# Design review: a nanobody against an archaeal gag domain protein

The target is a retrotransposon gag domain-containing protein from unclassified Candidatus Bathyarchaeota.

Target sequence: MWKARTMPKTGEEVKRFFDCLLERRFSEAERLLENIRRGRLGGEEFKAGYLKALEGMLLSSRSGDERDFLNRASLTPQNLKRYGREFRRIMKMGVKPPFDQGFLSAWMDLISHRLGSQGSPKR

Starting nanobody, numbered sequentially rather than by an antibody scheme: QVQLVESGGGLVQAGGSLRLSCAASGFTISGIFVHWYRQAPGKEREWVAAIFSLANFTHYADSVKGRFTISRDNAKNTVYLQMNSLKPEDTAVYYCNVDVDGDDEEDQDYWGQGTQVTVSS

The two are predicted to dock like this:
């Protein structure tokens, strides 16, 4: 049985991954994603769903499509709050298996992270 | 004015396929979530799938995973639901739904009139 006496905080690596996505540091984001894969993140199915979402975010950001959510510079706190409500709405629709819970949680965590980064804008 | 028009429904034998369309006007689908729901006679409306175009996000109800695919064509302002391996229990009126704009207390929830899908055994 694998033991995690001093495991790196997977939550901190996820926050760092989001930073790298938003700053378009994709090689570092890939490295962090590999670290997250090796870390602990809920149960096996939850982790699989969570990772699926992170992988999708990275792929979308790398595409350079300006219509993609992560590539739009003009996203506002109001819009981010609305998107968070939609993800939470979907989470509550029916009984979600752990994979889906993980998948949706990753998106909700990204929204919360971005809102935290914009919570105190300087003028 | 906001309008949603579903099309593409019909009668199909079990195992068959249909593609539904949800054409939107009065707003642009790229910045909002678009949902598909369905309702069989005598049953409550059931959520089927969602797409959020800006994030390339898609998600599905367990009952349709692997069989249904939601997609979009932003140039036509249209969302699609490709339904494969159809089963009699997929028989329902299918609706698309958007929740455009508004503060938390003033959701502007729009529904199309629906398109009938009938799957015979």
């Amino acid at each position: 049985m694998w033991k995690a006496r001093t495991m790196p905080k997977t939550g901190e690596e996820v926050k760092r991954f989001f930073d790298c996505l938003l700053e378009r540091r994709f090689s570092e984001a890939e490295r962090l994603l590999e670290n997250i894969r090796r870390g602990r993140l809920g149960g096996e199915e939850f982790k699989a769903g969570y990772l699926k979402a992170l992988e999708g975010m990275l792929l979308s950001s790398r595409s350079g499509d300006e219509r993609d959510f992560l590539n739009r510079a003009s996203l506002t706190p109001q819009n981010l709050k609305r998107y968070g409500r939609e993800f939470r709405r979907i989470m509550k629709m029916g009984v979600k298996p752990p994979f889906d819970q993980g998948f949706l949680s990753a998106w909700m965590d990204l929204i919360s992270h971005r809102l935290g980064s914009q919570g105190s804008p300087k003028r | 004015q906001v309008q949603l028009v579903e099309s593409g429904g019909g009668l199909v034998q079990a195992g068959g396929s249909l593609r539904l369309s949800c054409a939107a006007s009065g707003f642009t689908i790229s910045g909002i979530f678009v949902h598909w729901y369905r309702q069989a006679p005598g049953k409550e409306r059931e959520w089927v799938a969602a797409i959020f175009s800006l994030a390339n996000f898609t998600h599905y109800a367990d009952s349709v995973k692997g069989r249904f695919t939601i997609s979009r064509d932003n140039a036509k302002n249209t969302v699609y639901l490709q339904m494969n391996s159809l089963k009699p229990e997929d028989t329902a009126v299918y609706y698309c739904n958007v929740d455009v704009d508004g503060d938390d207390e003033e959701d502007q929830d729009y529904w199309g009139q629906g398109t009938q899908v009938t799957v015979s055994s």

All structures and binding effects here are model predictions, and experiments could show something different.

## F33L, F57V and D104L

This variant shrinks two binder aromatics and removes a CDR3 charge. F33 in CDR1 lies against target Y83, E86, F87 and I90, F57 in CDR2 meets target F87, I90, F103, L104 and W107, and D104 grazes target R85.

It ranks far lower than the starting design, which remains the reference. No reliable binding mode emerges. Lost aromatic packing is a plausible cause, but the three effects cannot be separated.

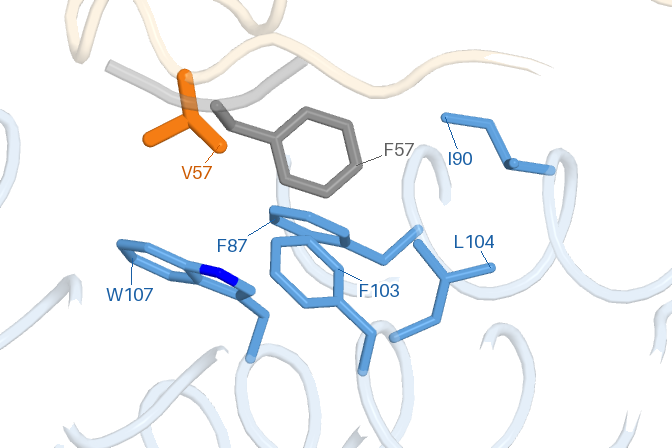
F57V beside target F87, I90, F103, L104 and W107, with the old side chain gray, the new one orange and target residues blue. In every panel, a dashed line is a polar contact in that particular model; some don't hold up in repeat predictions, and the text doesn't count them.

## A55D and T58V

Both mutations are in CDR2, where A55 rests against target F69 and W107, and T58 brushes target F103.

The variant is predicted to bind much more weakly, and its placement is uncertain. A likely liability is the aspartate, whose charge would have to shed water between aromatic rings.

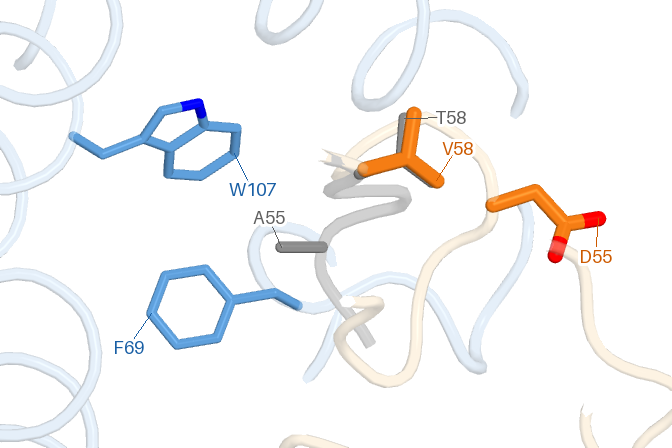
A55D and T58V, overlaid on the reference pose near target F69 and W107.

## G31W, L54K and N97Y

Each CDR takes one mutation. G31 lightly touches target R82 and Y83, L54 meets target F69 through packing and a backbone hydrogen bond, and N97 hydrogen-bonds to target R89.

The combination is expected to hurt badly. Without a dependable complex to inspect, added bulk and added charge both remain possible causes.

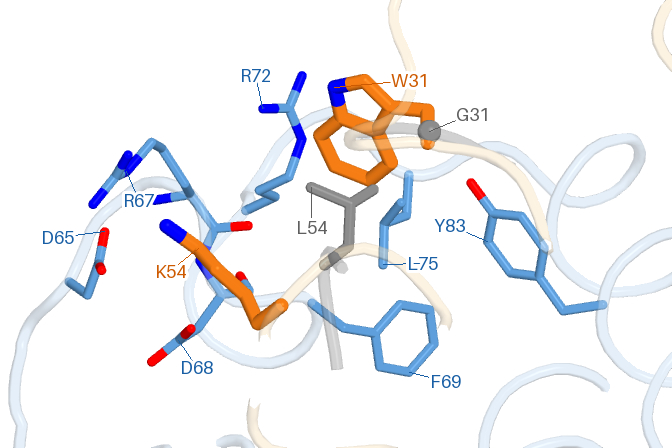
L54K and G31W, overlaid on the reference pose near target R67, F69, R72 and Y83.

## F33Y, F57Y and H59V

Binder F33 and F57, which both contact target F87 and I90, each gain a hydroxyl. H59 in CDR2, lying against target I90, D100 and L104, becomes valine.

This variant ranks far lower and has no well-defined pose. The hydroxyls may lack partners on this largely nonpolar surface, or valine may fit poorly.

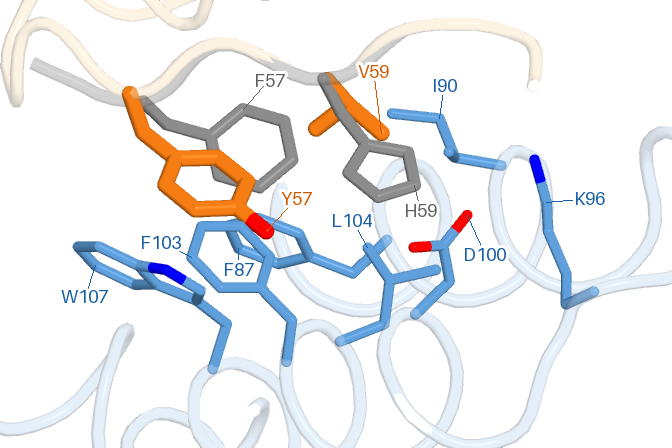
F57Y and H59V, overlaid on the reference pose near target I90, D100, F103 and L104.

## T58W and N97Q

Binder T58, at the edge of target F103, becomes much larger. N97, hydrogen-bonded to target R89, grows by one carbon.

Predicted binding is about the same, and the reference stays. W58 still only skims target F103, suggesting that it faces mostly away, while Q97 keeps the bond to target R89. Binder H59 loses contact with target L104.

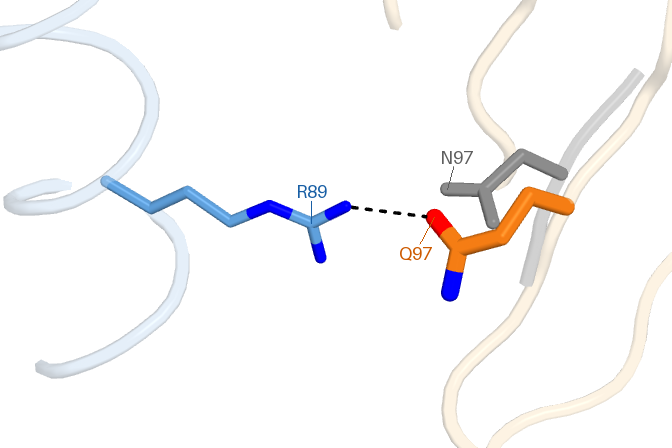
N97Q beside target R89.

## A50E, A55Q and D104T

Binder A50 and D104 make marginal contact with target I90 and R85, respectively. A55 sits against target F69 and W107.

Much weaker binding is predicted, with no trustworthy pose. Both CDR2 mutations bring longer, polar side chains toward hydrophobic target residues, a probable mismatch, though neither is tested alone.

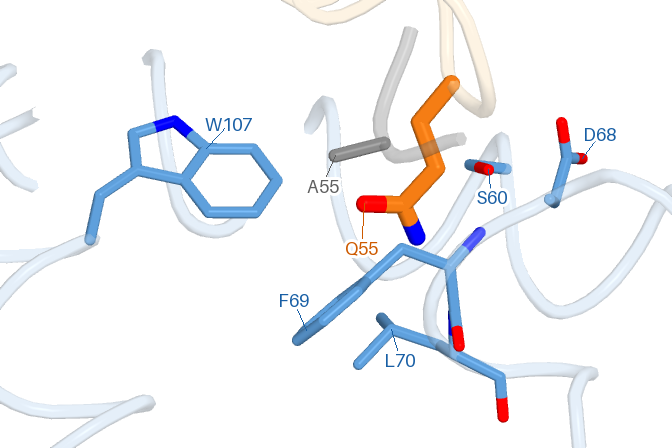
A55Q, overlaid on the reference pose near target F69, L70 and W107.

## G31S and F33L

In CDR1, G31 just reaches target R82 and Y83, while the F33 ring spans target Y83, E86, F87 and I90.

The pair ranks far lower. The nanobody shifts, leaving L33 against target E86 and R89, and S31 grazing target R82. Hydrogen bonds from binder H35 to target E86 and from binder Y37 to target R89 disappear. The ring probably helps seat this face of the nanobody, although G31S may contribute to the loss.

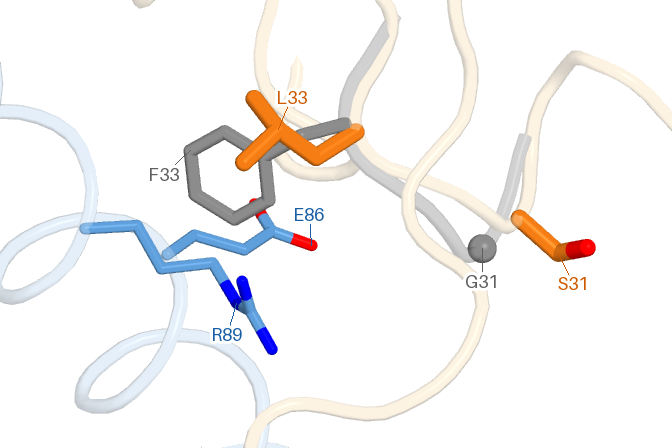
F33L and G31S with target E86 and R89, the old binder overlaid on the new pose.

## G31N and D99I

Binder G31, in light contact with target R82 and Y83, gains an amide. D99 in CDR3, whose negative charge lies near that of target E86, becomes hydrophobic.

The variant is predicted to bind more tightly and becomes the reference. N31 makes a backbone hydrogen bond with target Y83, and I99 lies along target R89. That arginine trades hydrogen bonds with binder Y37 and N97 for a salt bridge with binder D107, and binder L54 gains contact with target Y83. Relieved repulsion and the new contacts may both contribute.

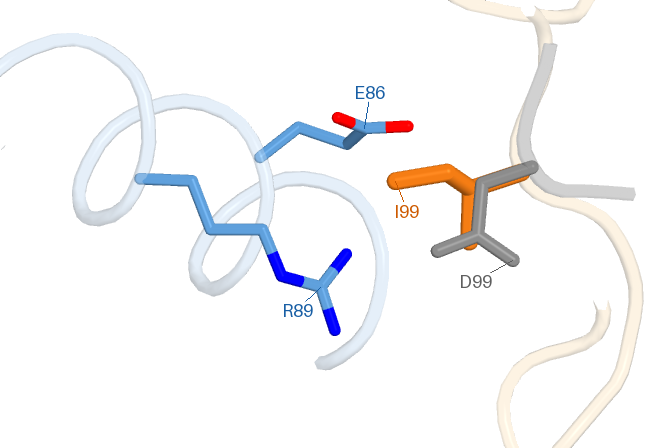
D99I beside target E86 and R89.

## H59G and D103K

Binder H59, now against target D100 and L104, loses its side chain. D103 in CDR3, which has no lasting target contact, reverses its charge.

These mutations are expected to hurt and are not kept. Neither new residue engages the target steadily, and the pose moves, breaking the backbone bond between binder L54 and target F69. Loss of the histidine's support seems the likelier cause.

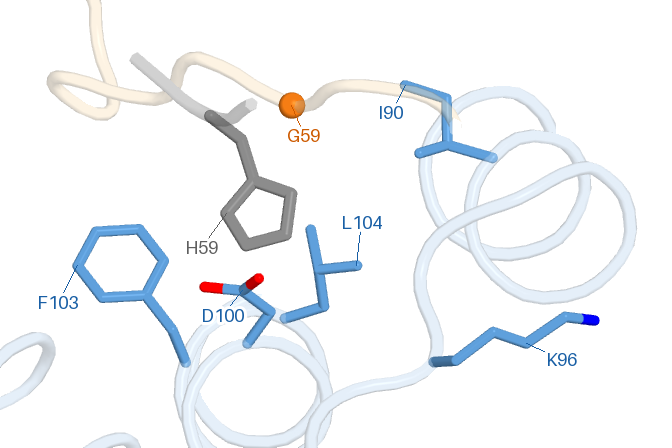
H59G near target I90, D100, F103 and L104.

## F52L, L54A and A55L

These mutations redistribute bulk within CDR2. F52 contacts target F69 and Y83, and A55 contacts target F69 and W107. L54 lies against target R67, F69, R72 and Y83, with its backbone bond to F69.

The variant ranks higher and is the new reference. L52 stays on target Y83 and A54 retains only glancing contacts, but L55 reaches target Y83, F87 and W107. Binder N56 also gains a hydrogen bond to target S60. Trimming two side chains may let L55 settle into the aromatic patch, though only the combination is tested.

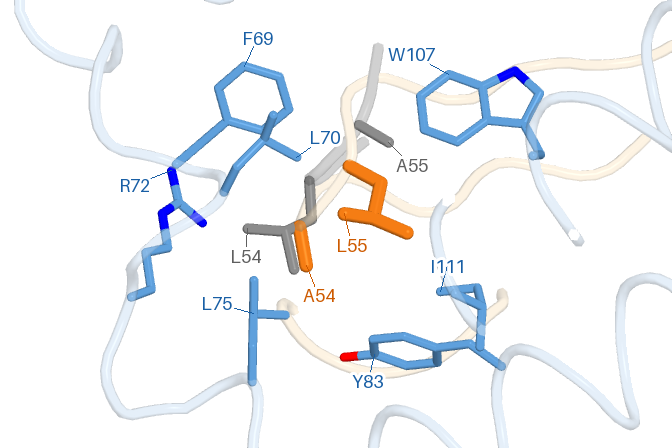
L54A and A55L among target F69, R72, L75, Y83 and W107.

## L52Y, L55I and T58L

Binder L52 rests on target Y83, L55 sits among target Y83, F87 and W107, and T58 skims target F103.

Predicted binding is much weaker, so the reference holds. Y52 hydrogen-bonds to target Y83, but binder N31 loses its bond to that residue. I55 touches target F69 and W107, giving up Y83 and F87, while L58 stays peripheral. Isoleucine branches closer to the backbone than leucine and may fit less well, or the tyrosine may displace it.

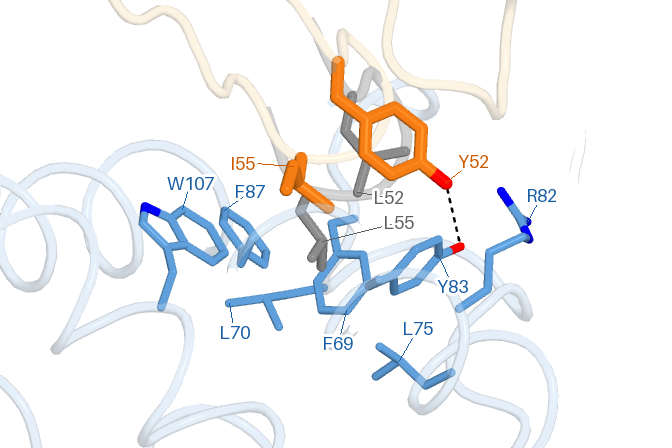
L55I and L52Y among target F69, Y83, F87 and W107.

## H35F and F57Y

H35 in CDR1 hydrogen-bonds to target E86 and leans on target I90. Binder F57 covers target F87, I90, F103, L104 and W107.

The variant ranks far lower and cannot be placed reliably. Phenylalanine cannot replace the histidine's hydrogen bond, and tyrosine may bury an unpaired hydroxyl. Either could explain the drop.

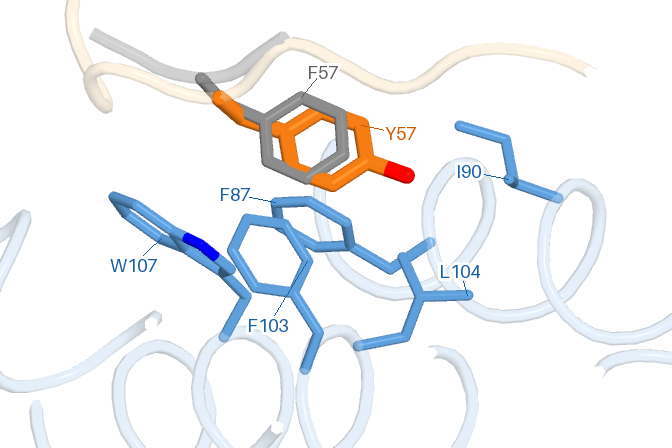
F57Y, overlaid on the reference pose near target F87, I90, F103, L104 and W107.

## I32F and F57S

I32 in CDR1, which brushes target R82 and Y83, becomes aromatic. Binder F57 gives up the ring that covers the patch around target F87, F103 and W107.

The ranking is about level, and neither mutation is carried forward. S57 keeps only target W107, but binder H59 picks up target F87 and F103 while leaving D100. Binder F32 and D101 both settle against target R82. These gains may offset the missing ring.

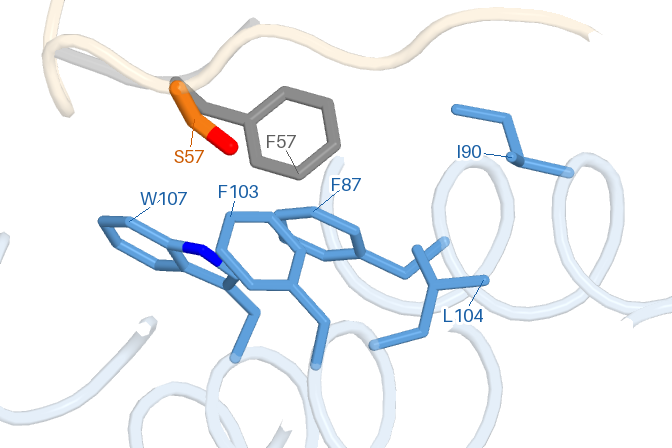
F57S beside target F87, I90, F103, L104 and W107.

## N56R and D107E

N56 in CDR2 hydrogen-bonds to target S60, while D107 in CDR3 has no persistent contact in the current reference. Both side chains get longer.

The pair is expected to help, and this variant becomes the reference. R56 hydrogen-bonds to the backbone of target S60 and S63 and lies against target F69. E107 meets target R85 and forms a salt bridge. Extra reach plausibly serves both positions, but their shares of the gain are unknown.

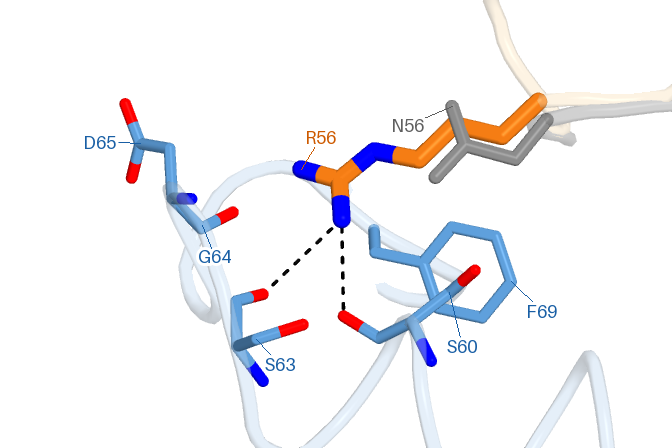
N56R near target S60, S63 and F69.

## F57S and T58N

Binder F57 now contacts target F87, F103, L104 and W107, and T58 grazes target F103.

The variant is predicted to bind much more weakly and is dropped. S57 hardly reaches target F103, and N58 makes no stable contact. Binder F33 and L55 both lose target Y83, although binder R56 gains a salt bridge with target D68 and binder H59 gains target I90. The serine may cost more here because the compensating gains seen alongside I32F do not recur, but T58N and the changed reference could also matter.

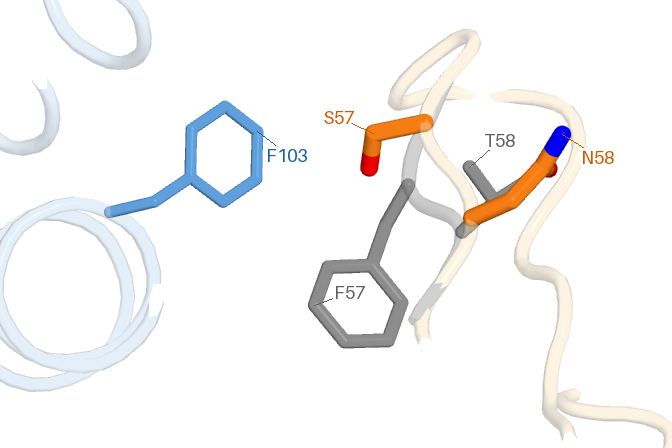
F57S and T58N near target F103, the old binder overlaid on the new pose.

## A54Q and T58W

Two lightly engaged CDR2 residues grow. A54 skirts target F69, R72 and Y83, and T58 skirts target F103.

Predicted binding is essentially unchanged, and the reference stays. Q54 hydrogen-bonds to target S74 and the backbone of target D68 and rests on target Y83, while W58 remains marginal. The contacts do not explain why these additions bring no gain.

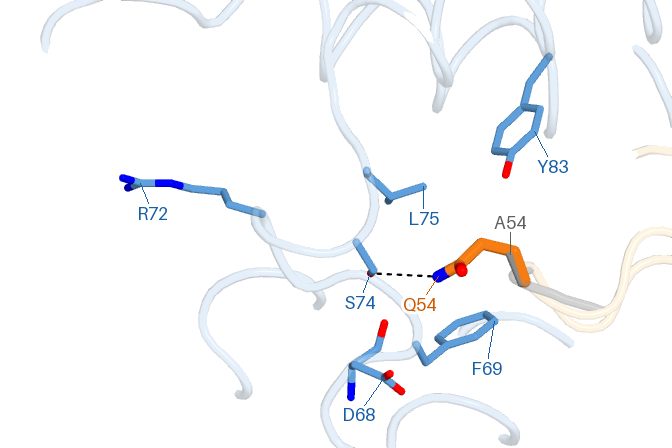
A54Q near target D68, S74 and Y83.

## The final design

The best design carries G31N, F52L, L54A, A55L, N56R, D99I and D107E. It ranks far higher than the start, and its interface is predicted with confidence.

Final sequence: QVQLVESGGGLVQAGGSLRLSCAASGFTISNIFVHWYRQAPGKEREWVAAILSALRFTHYADSVKGRFTISRDNAKNTVYLQMNSLKPEDTAVYYCNVIVDGDDEEEQDYWGQGTQVTVSS

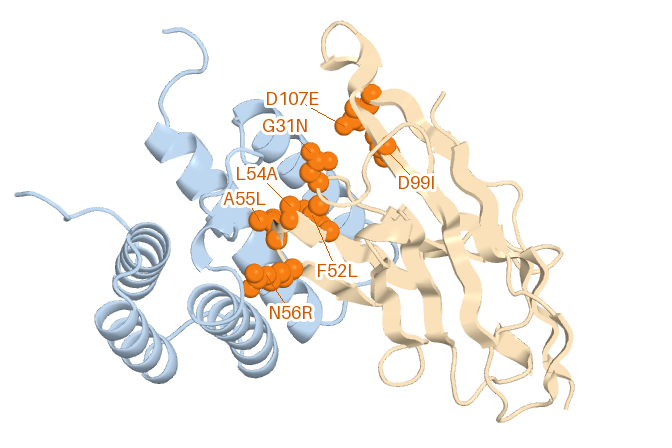
The final complex, with the target pale blue, the binder pale orange and side chains that differ from the start as orange spheres.

## What this target wants from a binder

The predictions favor well-fitted hydrophobic cover over target Y83, F87, I90, F103, L104 and W107. In the binder, that means phenylalanine at 33 and 57 and leucine at 52 and 55, supported by H59 and framework W47. Serine at 57 is tolerated only in a variant with apparently compensating contacts.

Around this core, they favor matched polar partners: binder H35 with target E86, N31 with target Y83, and R56 with the backbone of target S60 and S63. Acidic binder D101 and E107 face the target's R82 and R85, and binder K65 pairs with target D100. Binder position 99, near target E86, appears better nonpolar than acidic. Positions 54 and 58 allow some latitude in size.

The predictions argue against aspartate or glutamine at binder position 55, leucine at 33, tyrosine at 57, and removing either histidine at 35 or 59. Each was tested alongside other mutations, so these cautions are inferences. Added hydrogen bonds alone do not reliably raise predicted affinity.